Editing a nanobody against a Sphingomonas core-binding domain protein

The starting design was a 115-residue nanobody, modelled against a largely helical patch of a core-binding (CB) domain-containing protein from an unclassified Sphingomonas. No binding was measured: the structures are predictions, and every outcome was inferred from them.

Target sequence: MQANAKGVAAGAGGRFELAFAAQFKGGASQPASALPPPDIRDMTPREMADYGFRLFGEGAIDIHTLHRFRRELIATAGTPAADIKMDFAAQARDRLAHLDEVFEPKSSTSYRSLRRLLDFARS

Starting nanobody: QVQLVESGGGLVQAGGSLRLSCAASGFSIKTYNMYWYRQAPGKEREWVAAISYNGGSTEYADSVKGRFTISRDNAKNTVYLQMNSLKPEDTAVYYCYVDYWPDYWGQGTQVTVSA

Structure prediction before any mutation:
């Protein structure tokens, strides 16, 4: 009997996850499976966020890693800047080098989400 | 520590030009898209221009397109905004921005365009 229903959904305001999931449905219906796997070394903020939402909906990444995928889109939302290509892998590697320099714990959310993002770089 | 410092603002008559600079320190801009935003008194901050990490793509808000040009010099770790044909409605504090986790804003530089 799973009696501990006081989990994330209840604590997070009940309806938030439903609204969040509704945002994902349009992305998941695209024929992305007929395309080559995305390469985060050459993606726009919009493409990166769409990929992150798909991975999150599939359970491949957690919410903290999804936020890494979305950050640039949030900064550029509603503007044409969301459609400029960038190299998210080079960016993540540069940030990890900084975290190593300041002895950031490898167990930290910042460190782990950057490492996870790099799992999706094709190299 | 990461820092963005804007300069080049000032008072100019309508129809004039200014060139803003954003000098970055504490990281190399060469892997990051860079952005200009502005905020007029009593208004929300709005995006103005973006340039891709390699300089290959630029985008502009409709209100400045054709008048403003964003550029970058990675060797000097600096981003520029050339502002031509300035109008009174361009009056604002201009900010340089990067998402370097966390995001960073400069302190801003004031641009005032008199009629």
């Amino acid at each position: 009997m799973q009696a501990n229903a006081k989990g994330v959904a209840a604590g997070a305001g009940g309806r938030f996850e439903l609204a969040f999931a509704a945002q994902f449905k349009g992305g998941a219906s695209q024929p992305a499976s007929a395309l080559p796997p995305p390469d985060i070394r050459d993606m726009t903020p919009r493409e990166m966020a769409d990929y992150g939402f798909r991975l999150f909906g599939e359970g491949a990444i957690d919410i903290h890693t999804l936020h890494r995928f979305r950050r640039e889109l949030i900064a550029t939302a509603g503007t044409p800047a969301a459609d400029i290509k960038m190299d998210f892998a080079a960016q993540a590697r540069d940030r990890l080098a900084h975290l190593d320099e300041v002895f950031e714990p490898k167990s930290s959310t910042s460190y782990r989400s950057l490492r996870r993002l790099l799992d999706f770089a094709r190299s | 520590q990461v820092q963005l410092v804007e300069s080049g603002g000032g008072l100019v008559q309508a129809g004039g030009s200014l060139r803003l600079s954003c000098a970055a320190s504490g990281f190399s801009i060469k892997t990051y898209n860079m952005y200009w935003y502005r905020q007029a008194p009593g208004k929300e901050r709005e995006w103005v221009a973006a340039i891709s990490y390699n300089g290959g793509s630029t985008e502009y808000a409709d209100s400045v397109k054709g008048r403003f040009t964003i550029s970058r010099d990675n060797a000097k770790n600096t981003v520029y905004l050339q502002m031509n044909s300035l109008k009174p409605e361009d009056t604002a504090v201009y900010y340089c921005y990067v998402d370097y986790w966390p995001d960073y804003w400069g302190q801003g530089t004031q641009v005032t365009v008199s009629a």

Residues are numbered sequentially along each chain, not by an antibody scheme. The nanobody's CDR3 lay against the target's R68, R71, R95 and H98, while CDR1 reached A90, Q91 and D94. CDR2 and the framework residue W47 covered a stretch of the target from T79 to D87. The binder's Y35 hydrogen-bonded to the target's E72, and its Y37 to the backbone of A75. Each variant was built on the working design, the best so far, and compared with it. All edits were to the nanobody.

The first variant carried S57R in CDR2, where the serine rested against the target's I84. There was reason to expect much weaker binding. The variant could not be placed on the target with confidence, so it offered no reliable contacts. A long, charged arginine may have been hard to accommodate beside the hydrophobic isoleucine.

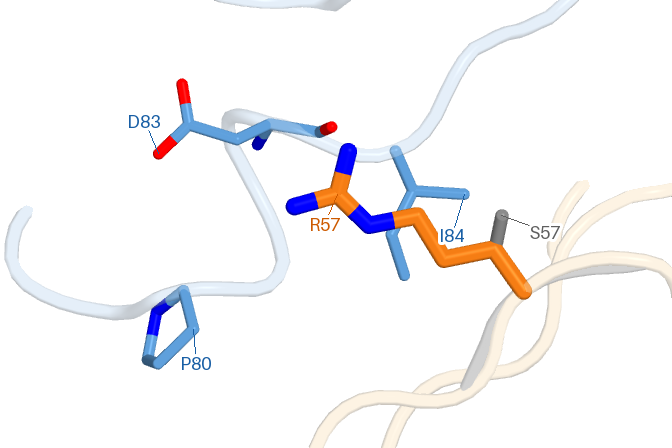
S57R laid onto the earlier design's pose near the target's P80, D83 and I84, with the old side chain gray, the new one orange and target residues blue. The close-ups each come from a single predicted structure, whose polar contacts are dashed; a bond that most other predictions lack is treated as absent in the text.

W101L changed a CDR3 tryptophan that lay against the target's R68, R71 and R95. After this edit, the binder was predicted to bind far more tightly, and the variant became the working design. Leucine kept the contact with R95 and reached the target's L99, although the binder's Y100 stopped leaning on R95. A smaller aliphatic side chain probably fitted better between the arginine's carbon chain and the target's leucine.

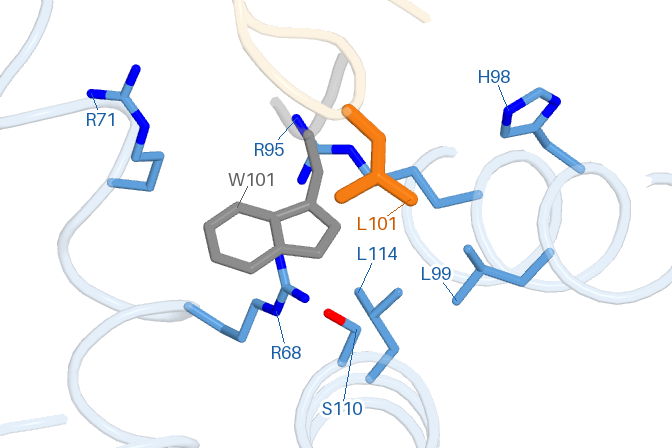
W101L among the target's R68, R71, R95 and L99.

Y32V replaced a CDR1 tyrosine that touched the target's Q91, D94 and R95 and hydrogen-bonded to D94. Predicted binding fell sharply, and no trustworthy arrangement of the complex emerged. Valine cannot hydrogen-bond through its side chain, which may have mattered among such polar neighbours.

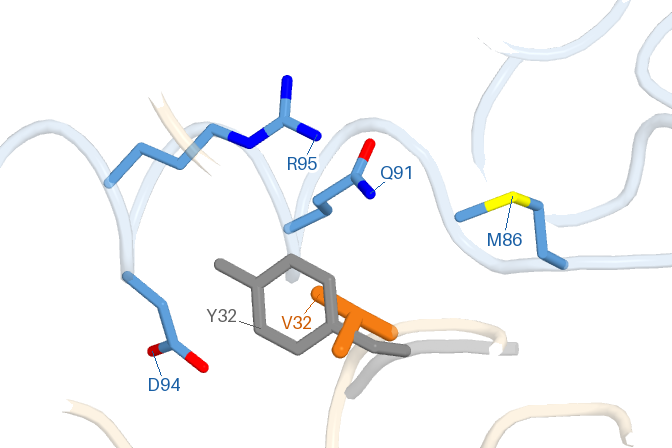
Y32V with the target's M86, Q91, D94 and R95.

Y97S and D99Y came together in CDR3. The tyrosine had touched the target's A75. The aspartate had formed salt bridges with R71 and R95 and a backbone hydrogen bond to R95, but sat near the like-charged E72. Swapped into the working design, the pair severely impaired modelled binding and left the binder's placement uncertain. Crowding by a ring at position 99 was one possible cause, though this variant could not separate the edits.

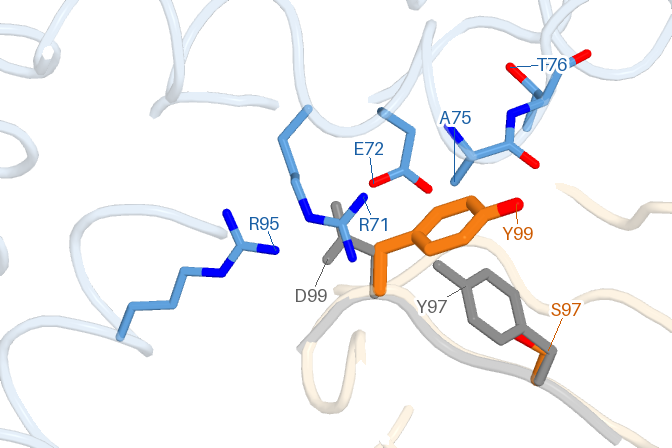
Y97S and D99Y laid onto the earlier design's pose, near the target's R71, E72, A75 and R95.

Y53R and D99W replaced that same aspartate along with a CDR2 tyrosine that lay against the target's M86 and D87. With both included, the binder was expected to underperform the working design by a wide margin. Again there was no dependable model of the complex. Either the bulk of tryptophan or the loss of a ring against methionine could have been responsible.

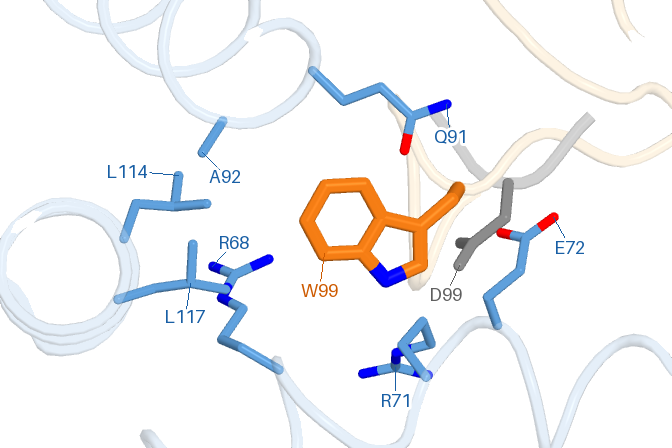
D99W near the target's R68, R71, E72 and Q91.

Y32S and D99V removed the tyrosine's hydrogen bond to the target's D94 and the aspartate's salt bridges to R71 and R95. The computed verdict was favorable, and both edits entered the working design. The binder settled into a different position, with S32 hydrogen-bonding to the target's R95. V99 nestled against R71 and E72 and kept the backbone bond to R95. The binder's T31 gained contact with Q91 and D94, and the backbone bond from its Y100 moved from R95 to R71. Removing a negative charge beside E72 while keeping a polar group at position 32 plausibly helped, but neither edit could be credited alone.

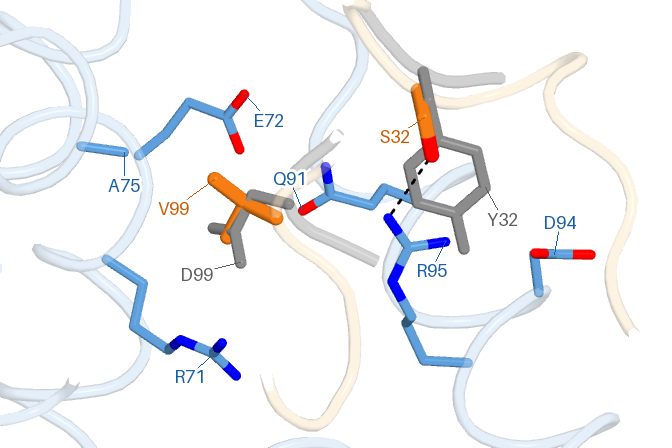
Y32S and D99V with the target's R71, E72, D94 and R95.

L101F put a ring in place of the leucine touching the target's R95 and L99. The model gave reason to expect weaker binding. Phenylalanine lay against R68 instead, with its backbone bonded to R95. The binder's V99 gained a backbone bond to Q91, but its S32 and Y100 lost their bonds to R95 and R71, respectively. Like tryptophan, this ring seemed unable to sit where leucine did.

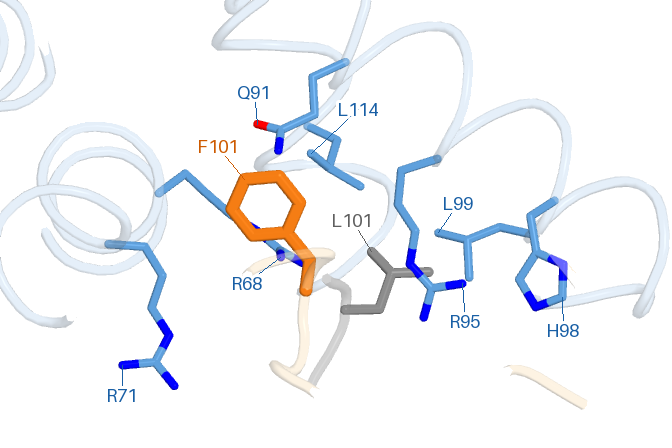
L101F near the target's R68, R95 and L99.

V99D and L101W restored two starting residues, replacing the valine against the target's R71 and E72 and the leucine against R95 and L99. After these edits, the binder was predicted to hold more loosely. It moved on the target, and tryptophan spread across R68, R71, Q91, A92 and L114. Aspartate regained its salt bridge to R71, along with its uncomfortable proximity to E72. The binder's S32 switched its bond from R95 to Q91, and Y100 left H98. Broader contact apparently did not make up for a poorer fit.

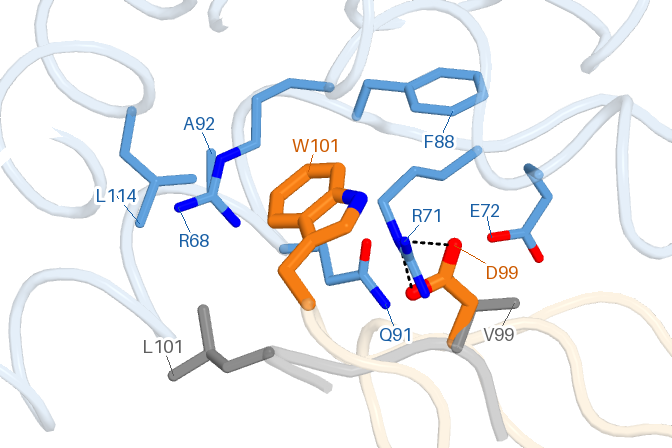
V99D and L101W among the target's R68, R71, E72, Q91 and L114.

Y100L changed the CDR3 tyrosine that rested on the target's R95 and H98 and bonded to R71 through its backbone. Computed binding dropped steeply. Leucine only grazed Q91 and R95, the binder shifted, and its S32, V99 and L101 all lost their hold on R95. A flat ring at position 100 probably helped keep this whole cluster in place.

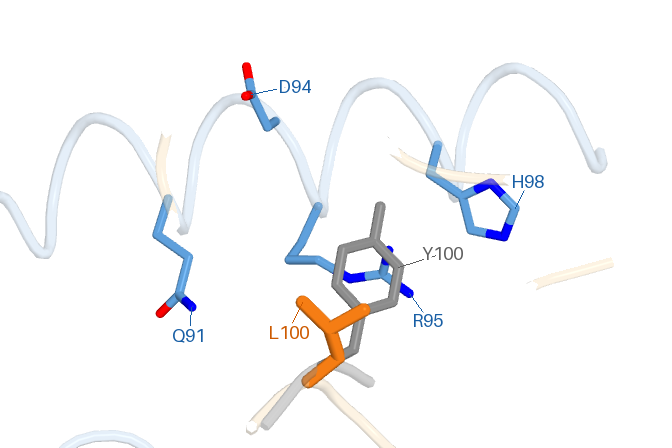
Y100L beside the target's Q91, D94, R95 and H98.

Y100Q and P102Q replaced the same tyrosine and the nearby proline, which only brushed the target's R71. In the working design, the pair was predicted to impair binding badly. Q100 made a backbone bond to R95 but did not reproduce the ring's contacts, Q102 remained marginal, and the binder's S32 lost its bond to R95. Losing the ring could explain this, as could loosening the loop by removing proline.

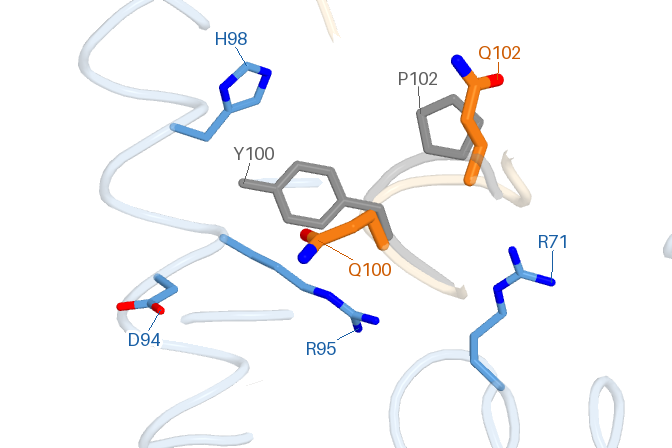
Y100Q and P102Q near the target's R71, R95 and H98.

T31N and V99N placed asparagines where threonine had touched the target's A90, Q91 and D94, and valine had touched R71 and E72. This binder was expected to fall short of the working design. N31 kept A90 and D94 but lost Q91, while N99 hydrogen-bonded to both R71 and E72 and reached A75. The new bonds may not have repaid the cost of taking a polar group out of water, though the loss at position 31 could also have been the cause.

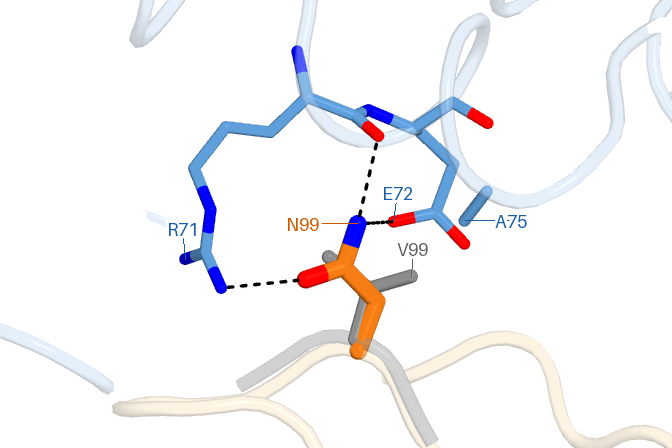
V99N with the target's R71, E72 and A75.

G26L added a side chain in CDR1, where glycine made only glancing contact with the target's H98. The predicted effect was neutral, and the edit was not kept. Leucine came no more firmly into contact, suggesting that this position lay at the fringe of the interface.

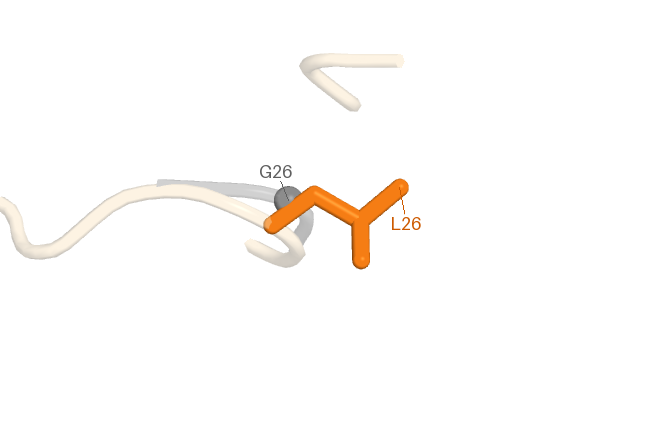
G26L, with no target residue close enough to be drawn.

N33G removed a CDR1 side chain that leaned on the target's M86. There was reason to expect far weaker binding from the model. Glycine scarcely reached E72 or M86, and the binder changed position. The asparagine had probably filled space against the methionine, and glycine may also have made the loop too flexible.

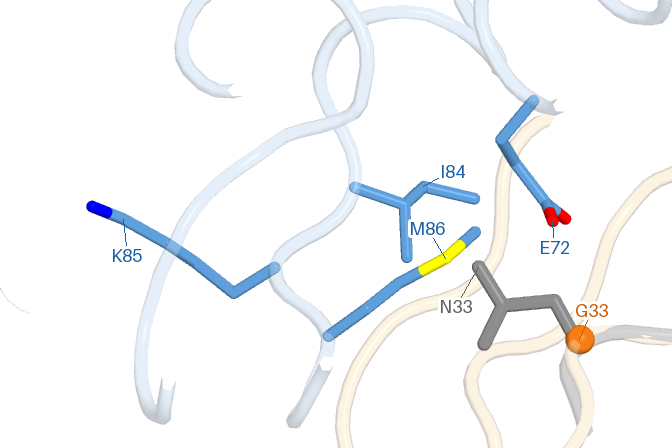
N33G near the target's E72, I84 and M86.

Y97S was then tried alone, removing the ring that touched the target's A75. The binder was predicted to bind about as before, and the working design kept its tyrosine. Serine made no consistent contact, so the ring appeared dispensable. That pointed to D99Y as the likelier problem in the earlier pair, although the surrounding design had since changed.

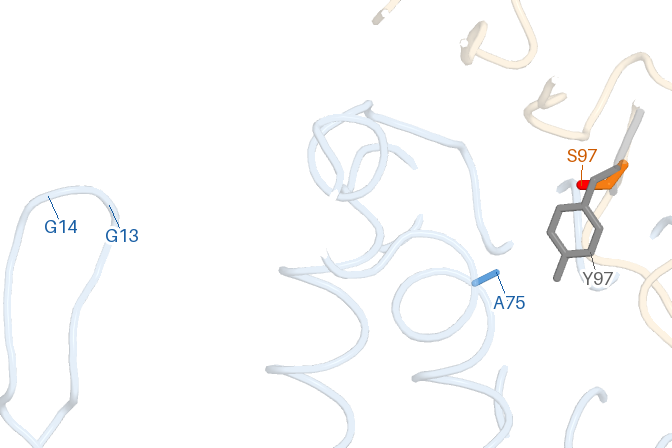
Y97S near the target's G13, G14 and A75.

S28Y enlarged a CDR1 serine that just skimmed the target's D94. Modelled binding stayed put, and the edit was set aside. Tyrosine found no lasting partner, while the binder's K30 gained a salt bridge to D94. That bridge was perhaps too exposed to water to add much.

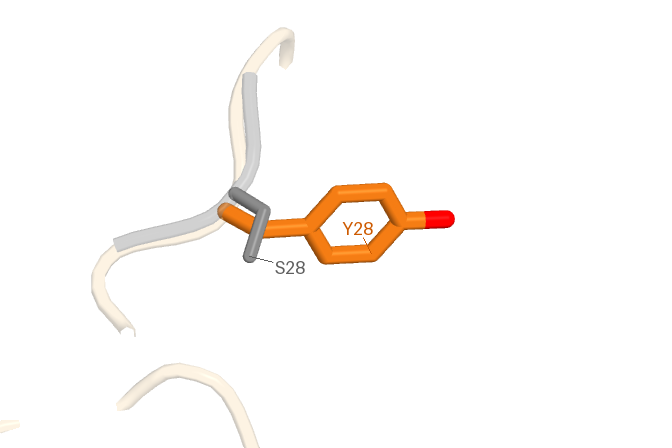
S28Y, with no target residue near enough to be shown.

V99H replaced the valine lying against the target's R71 and E72, with its backbone bonded to R95. Swapped into the working design, histidine greatly impaired predicted binding. It kept the same partners, so the contacts did not explain the drop. Together with the tyrosine and tryptophan variants, it suggested that rings suited this spot poorly.

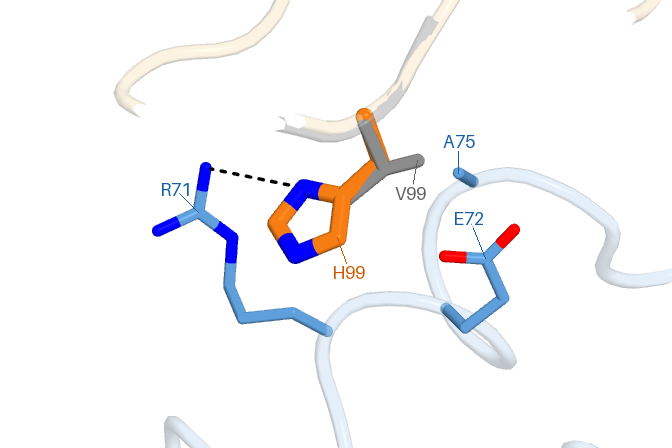
V99H against the target's R71, E72 and A75.

Y97F took the hydroxyl off the tyrosine next to the target's A75. With this edit, the binder was expected to track the working design closely, and it was not carried forward. Phenylalanine kept the A75 contact, and the hydroxyl seemed to have contributed little.

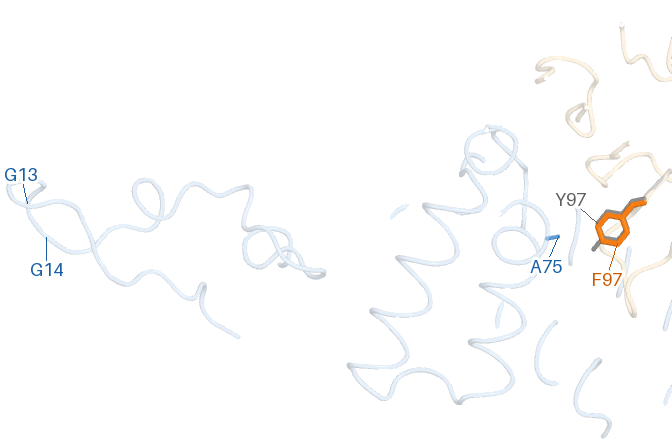
Y97F beside the target's G13, G14 and A75.

T31G removed the threonine side chain that sat against the target's A90, Q91 and D94. The computed call was strongly unfavorable. Glycine lost A90 and made only faint contact with Q91, D94 and R95. Threonine probably gave CDR1 a foothold on this helix that a bare backbone could not.

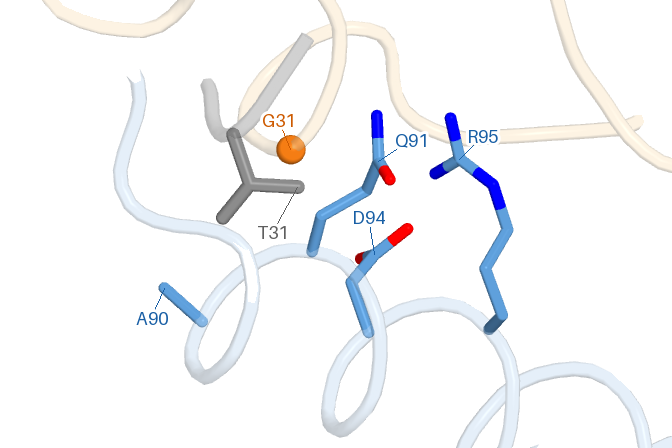
T31G with the target's A90, Q91, D94 and R95.

G56D and Y100H changed a CDR2 glycine with no consistent target contact and the tyrosine resting on the target's R95 and H98. There was reason to expect stronger binding, and this variant became the working design. Histidine kept both ring contacts, though not the backbone bond to R71, while D56 found no regular partner. A smaller, polar ring may have suited the site, but an indirect contribution from G56D could not be excluded.

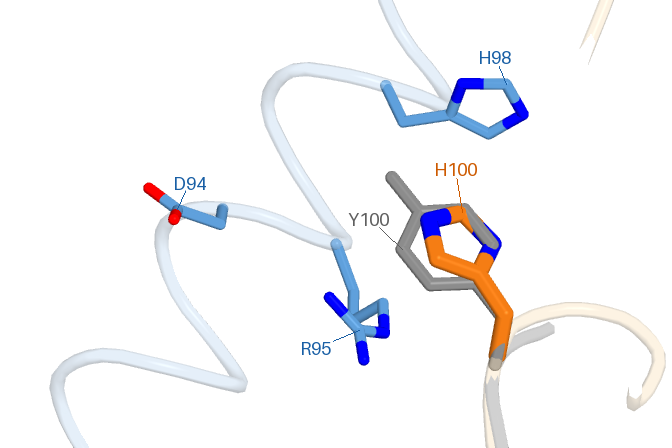
Y100H beside the target's D94, R95 and H98.

That design was the best overall, carrying Y32S, G56D, D99V, Y100H and W101L. It was predicted to bind far better than the start, with a confidently modelled interface in which the binder's T31 also hydrogen-bonded to the target's D94, and its D103 formed a salt bridge with R71.

Final nanobody: QVQLVESGGGLVQAGGSLRLSCAASGFSIKTSNMYWYRQAPGKEREWVAAISYNGDSTEYADSVKGRFTISRDNAKNTVYLQMNSLKPEDTAVYYCYVVHLPDYWGQGTQVTVSA

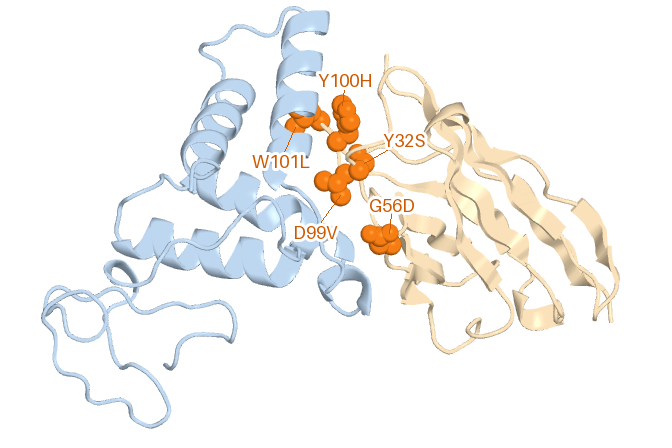
The final complex, with the target pale blue, the binder pale orange and side chains that differ from the start as orange spheres.

The predictions favored a binder gathered around the target's R95. That meant leucine rather than an aromatic at binder position 101, reaching the target's L99, and a flat ring at 100, against R95 and H98. At 99 they favored compact, uncharged valine beside the target's R71 and E72, accompanied by a serine at 32 that could hydrogen-bond to R95. The binder's T31 and N33 needed their side chains, against the target's A90 to D94 stretch and M86, respectively. Its Y35, Y37, W47, A50 and E59 held the rest of the interface but were never varied, while positions 26, 28 and 97 tolerated the changes tried.

The predictions argued against rings at binder positions 99 and 101, leucine at 100, glycine at 31 or 33, and arginine at 57. Valine at 32 also fared badly, though it was tried only alongside D99. On this charged surface, they favored side chains that fitted closely over those that simply added bulk or polar bonds.